The target is 8-oxo-dGTP diphosphatase from Actinomycetota.

Target sequence: MESVVAGVLLRAGREVLLARRSTTHAGFWEFPGGLVEPNELPEQAIIREFHEEFLVDVRVLRKVDFTYALSIERELHFFLLSAEHDPQVTHHSHDQIAWITEQSILPGDVLPADLAALPVIWQALVDVV

Starting nanobody, numbered sequentially along the chain: QVQLQESGGGLVQPGGSLRLSCAASGDLSIINLVGWYRQAPGHQRELVAVKTSAGLIYYTESVKGRFTISRDNARKMVYLQMNSLKPEDTAVYYCNAFLVLLEPGDDGFEQYWGQGTQVTVSS

All structures here are computed rather than measured, so every effect on binding is a prediction too.

The first mutant is Q111R, in the binder's CDR3, where the glutamine only grazes target F28. It is a better predicted binder and becomes the baseline. The arginine lies against target D109 and forms a salt bridge with it, while binder N32 stops packing on target Y68. Pairing a positive charge with the target's carboxylate probably explains the gain.

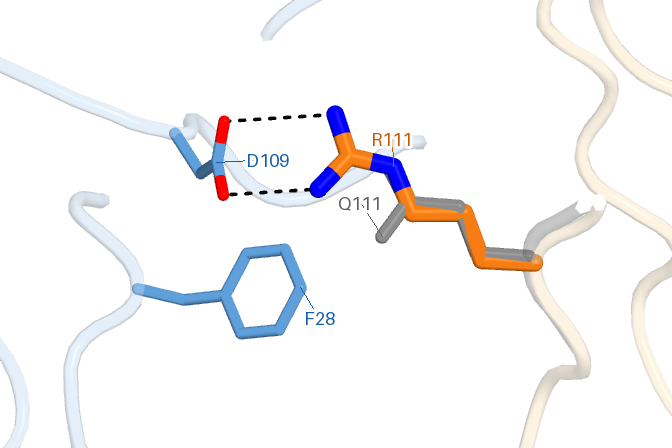
Q111R near target F28 and D109, with the old side chain in gray, the new one in orange and target residues in blue. Throughout, dashed lines are the polar contacts of just the one model drawn; only those that persist from model to model count as bonds in the text.

Y58N changes a CDR2 tyrosine that rests on L118, P119 and W122, a helical patch of the target. The result is a large predicted loss. The mutant has no reliably modeled pose, so its contacts are unknown, but a small polar amide is probably a poor cover for this hydrophobic surface.

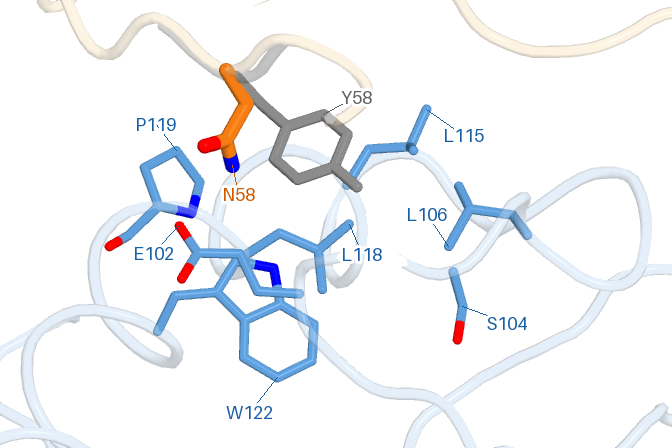
Y58N laid onto the baseline pose, with target residues including L118, P119 and W122.

In CDR1, L33M replaces a leucine that sits against target P112, L115 and A116. This is expected to reduce affinity sharply. No dependable complex emerges. Methionine is also hydrophobic, so the trouble may be shape: its longer, unbranched chain could fit this spot less well.

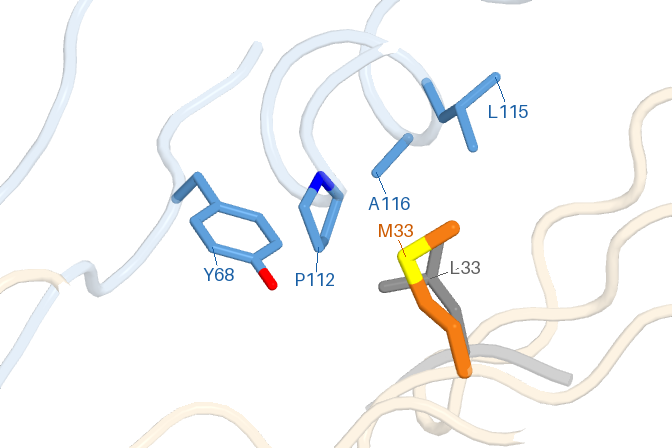
L33M with target Y68, P112, L115 and A116.

Y58V/D107I alters both the tyrosine on the helical patch and a CDR3 aspartate that, in this baseline, forms a salt bridge with target R74. The pair is predicted to destabilize the complex severely. The binding mode becomes uncertain. Valine may be too short for the patch and isoleucine cannot pair with a charge, but their effects cannot be separated.

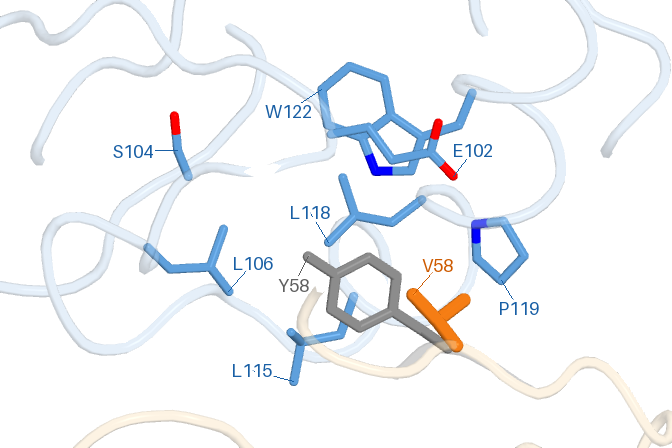
Y58V laid onto the baseline pose, with target residues including L118, P119 and W122.

L33I/Y58M revisits the leucine on target P112, L115 and A116 and the tyrosine on target L118, P119 and W122. This mutant is expected to enhance affinity, and both mutations join the baseline. Binder I33 touches P112, binder M58 covers L118 and P119, and binder R111 now also leans on target F28. Both mutated positions touch less of the target than before, so the contacts do not readily explain the gain. They do keep a branched side chain at 33 and a long hydrophobic one at 58, though neither can be credited alone.

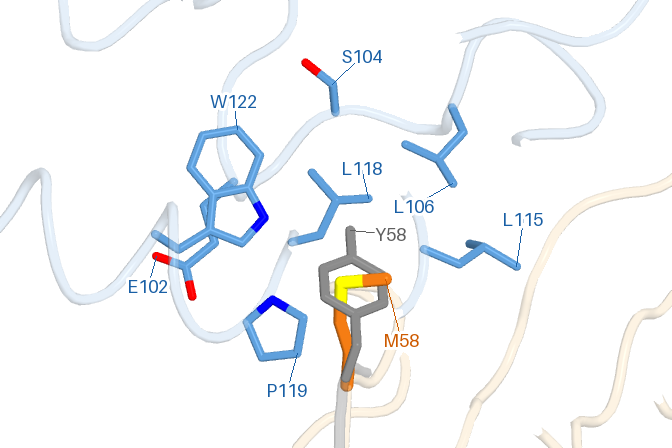
Y58M with target residues including L115, L118, P119 and W122.

R111S swaps out the binder arginine that lies on target F28 and pairs with target D109. The mutant is a much poorer predicted binder. It cannot be placed on the target with confidence. Serine lacks both charge and reach, whereas the original glutamine had at least some length, which may be why it was tolerated.

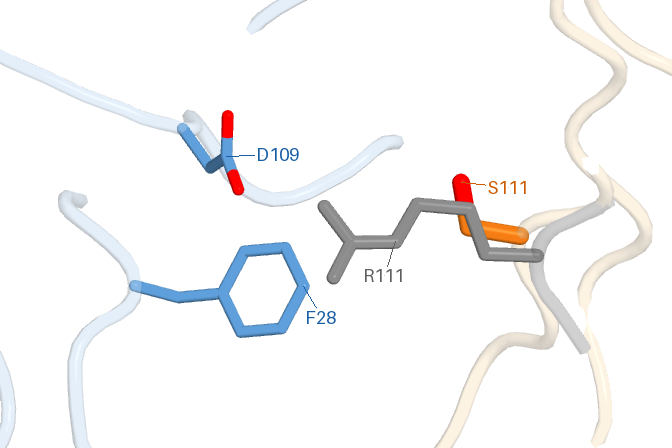
R111S laid onto the baseline pose, with target F28 and D109.

G105Y puts a ring on a CDR3 glycine whose backbone hydrogen bonds to target E73. Predicted binding is essentially unchanged, and the baseline keeps glycine. The tyrosine finds no lasting partner, and binder L102 loses touch with target A69. The position apparently has room for bulk but gains nothing from this ring.

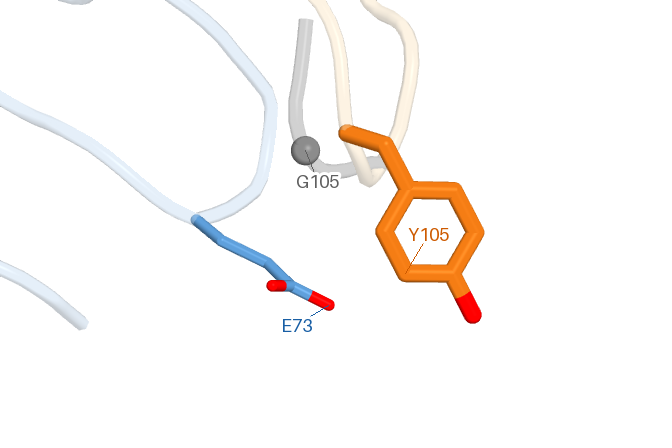
G105Y with target E73.

F109Q concerns the CDR3 phenylalanine nestled among target H25, F28, L111 and P112. A steep drop in affinity is predicted. No trustworthy pose remains, plausibly because a flexible polar side chain cannot replace a flat hydrophobic ring among these rings and aliphatic groups.

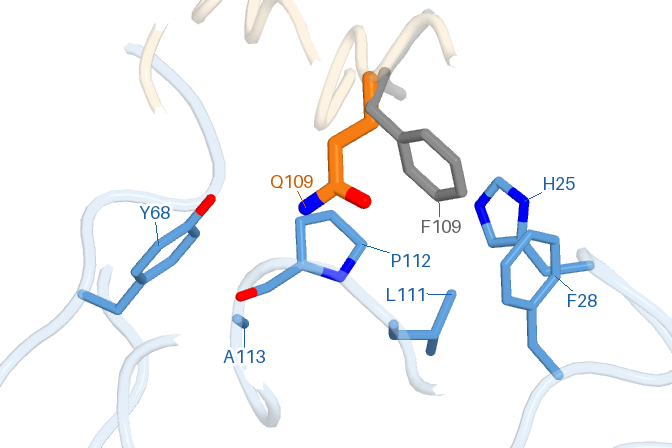
F109Q laid onto the baseline pose, with target residues including H25, F28, L111 and P112.

N32D/L101P/D107Y changes CDR1 and CDR3 together. In the baseline, binder N32 has no persistent contact, L101 brushes target L70, and D107 rests against that same leucine. The combination is predicted to stabilize the complex and becomes the new baseline.

Binder D32 packs against and hydrogen bonds to target Y68, while P101 makes no lasting contact. Binder Y107 settles against target Y68, L70, L111, P112 and A113, with hydrogen bonds from its own backbone to H25 and to the backbone of A113. Binder I33 and L47 also reach target L115, and binder L56 reaches target P119. A ring with a polar tip suits the largely hydrophobic site around 107, making tyrosine a likely contributor, although this mutant does not isolate it.

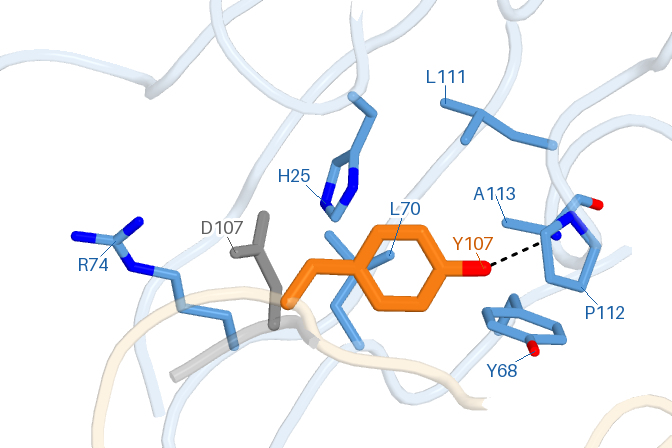
D107Y with target residues including H25, Y68, L70, L111, P112 and A113.

A54G removes the methyl group of a CDR2 alanine that has no regular contact with the target. The mutation is predicted to be about neutral and is not kept. Glycine makes no contact either, and binder L56 slips off target P119. The methyl seems to matter little.

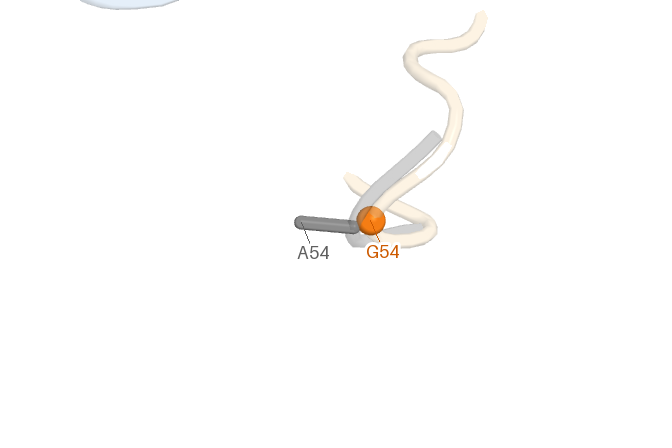
A54G, with no target residue close enough to be drawn.

F109S returns to the binder ring held by target H25, F28, L111 and P112. It is expected to reduce affinity greatly. As with glutamine, no convincing complex is modeled. Polar side chains of different sizes both fare badly here, which suggests that burying the ring is important.

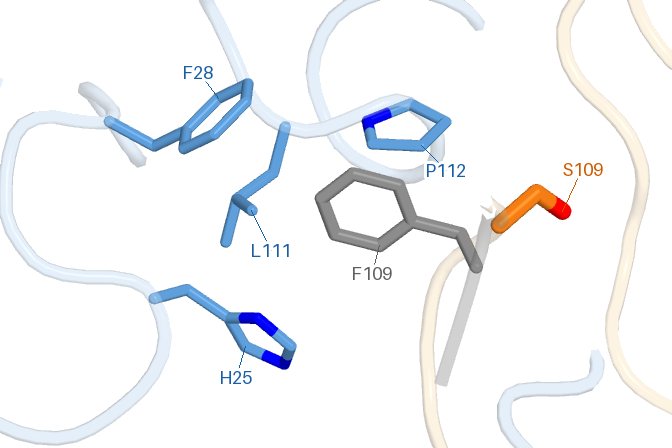
F109S laid onto the baseline pose, with target H25, F28, L111 and P112.

M58Y restores the original tyrosine in place of a methionine that now rests on target L118. The outcome is a large predicted loss. The pose is uncertain, so contacts offer no explanation. Tyrosine was accommodated in the starting design, and its fit may therefore depend on the mutations made since, such as L33I, whose side chain meets the same stretch of the target.

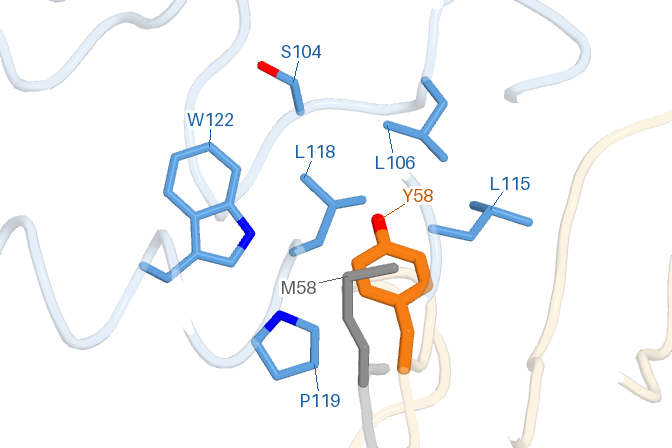
M58Y with target residues including L115, L118, P119 and W122.

Y107D/E110L replaces the binder tyrosine lodged against target H25, Y68, L70 and L111 to A113, along with a CDR3 glutamate that has no steady partner. This mutant is a far poorer predicted binder. Binder D107 forms a salt bridge with target R74, and L110 stays out of steady contact. Binder L47, L56 and L102 lose their contacts with target L115, P119 and A69, respectively. The salt bridge probably cannot make up for the missing ring, though E110L may share the responsibility.

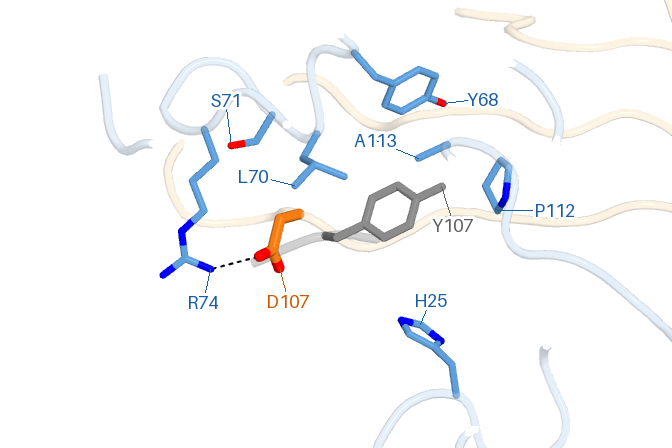
Y107D with target residues including H25, Y68, L70, R74, P112 and A113.

D32W/L102V/E103Q changes the binder aspartate bonded to target Y68, the leucine lying on target A69 and S71, and the glutamate that shares a backbone hydrogen bond with target I72. Together they are predicted to destabilize the complex considerably. Binder W32 still packs on Y68 but makes no hydrogen bond, and binder V102 and Q103 merely skim the target around I72. Binder I33 leaves target L115, and Y107 leaves target Y68. A looser hold by CDR3 on the target's strand is a plausible cause, but no single mutation can be blamed.

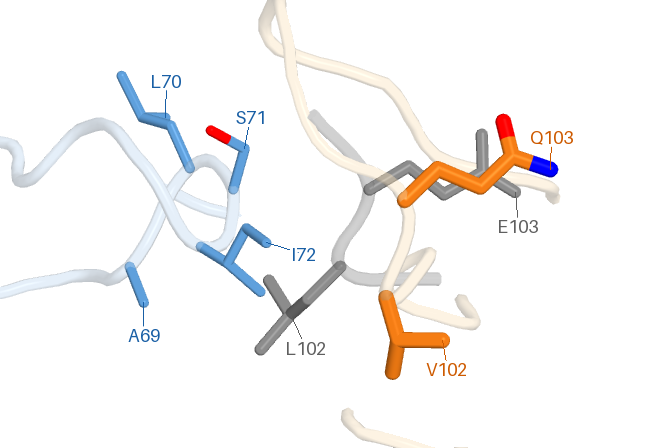
L102V and E103Q with target A69, L70, S71 and I72.

P104L/Y107D combines a change to the CDR3 proline resting on target I72 with removal of the tyrosine beside target L70 and P112. The mutant is expected to reduce affinity. Binder L104 only brushes target S71 and I72, and D107 hardly reaches target H25. The backbone hydrogen bonds from binder E103 and G105 to target I72 and E73 disappear, as does the contact of binder L56 with target P119. Proline may help hold the loop in shape. Both mutants that revert Y107 show predicted losses, consistent with a role for the ring, though each carries another mutation.

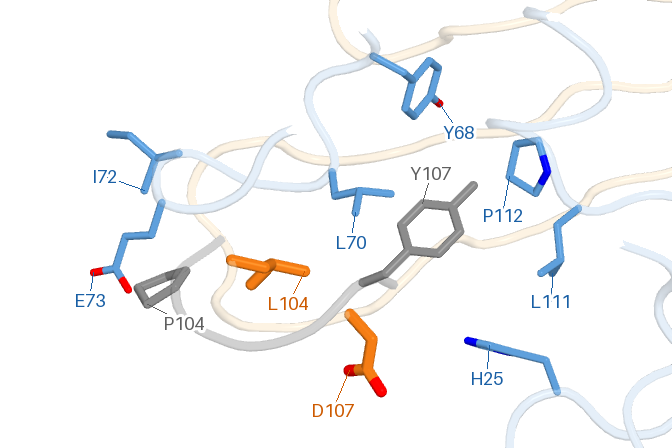
P104L/Y107D with target residues including H25, L70, I72, E73 and P112.

L99R introduces a charge at a CDR3 leucine with no sustained target contact. It gives a predicted gain and is carried forward. The arginine has no steady contact either, but binder L56, F98 and V100 now pack on target V120, L115 and Y68, respectively. Meanwhile, binder D32 releases Y68 and L47 releases L115. The effect may be indirect, through the shape of the loop, and the contacts do not settle it.

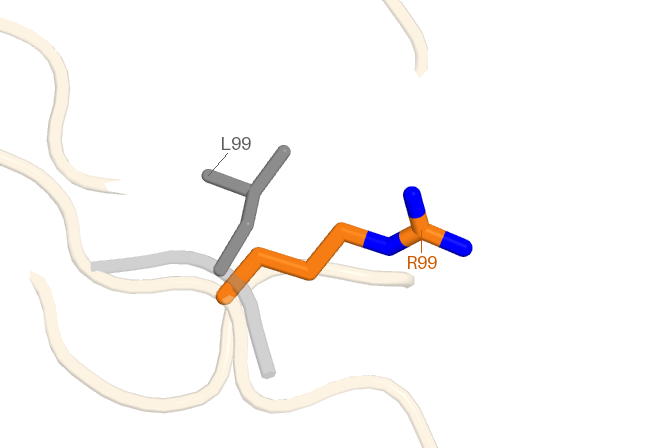
L99R, with no target residue close enough to be drawn.

This last baseline is the best design overall. It carries N32D/L33I/Y58M/L99R/L101P/D107Y/Q111R, has a confidently modeled interface, and is a far better predicted binder than the starting nanobody.

Final sequence: QVQLQESGGGLVQPGGSLRLSCAASGDLSIIDIVGWYRQAPGHQRELVAVKTSAGLIMYTESVKGRFTISRDNARKMVYLQMNSLKPEDTAVYYCNAFRVPLEPGDYGFERYWGQGTQVTVSS

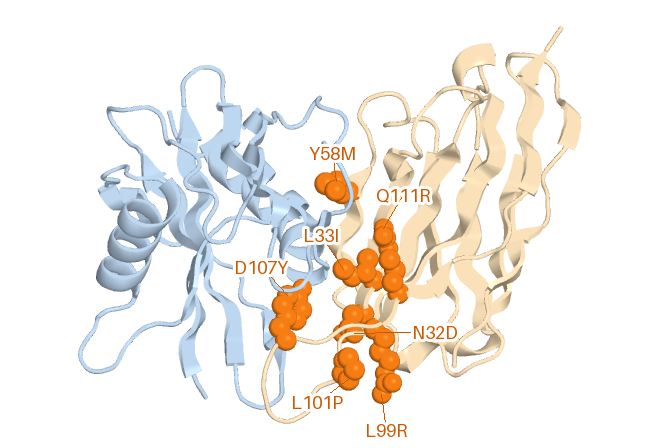
The final complex, with the target in pale blue, the binder in pale orange and side chains that differ from the start as orange spheres.

For this target, the predictions favor hydrophobic cover around P112 and along the helical surface that follows it. In CDR3, that means phenylalanine at binder 109 against target H25, F28, L111 and P112, and probably tyrosine at binder 107, packing near target L70 and hydrogen bonding to the backbone of A113. A branched aliphatic residue at binder 33 suits target P112, L115 and A116, and in the final context methionine at binder 58 suits target L118 and P119.

Around this core, the models favor arginine at binder 111 to pair with target D109, and arginine at binder 99 for reasons that remain unclear. They also favor keeping binder 102 to 104 as they are, running along target S71 and I72. Salt bridges from binder D106 to target R74 and from binder K64 to target E102 appear in both the starting and final designs, but are untested.

The predictions argue against polar replacements for binder F109, serine at 111, methionine at 33, asparagine at 58 and, once the other mutations are in place, a return to tyrosine at 58 or probably to aspartate at 107. Binder positions 54 and 105 appear indifferent to the substitutions tried.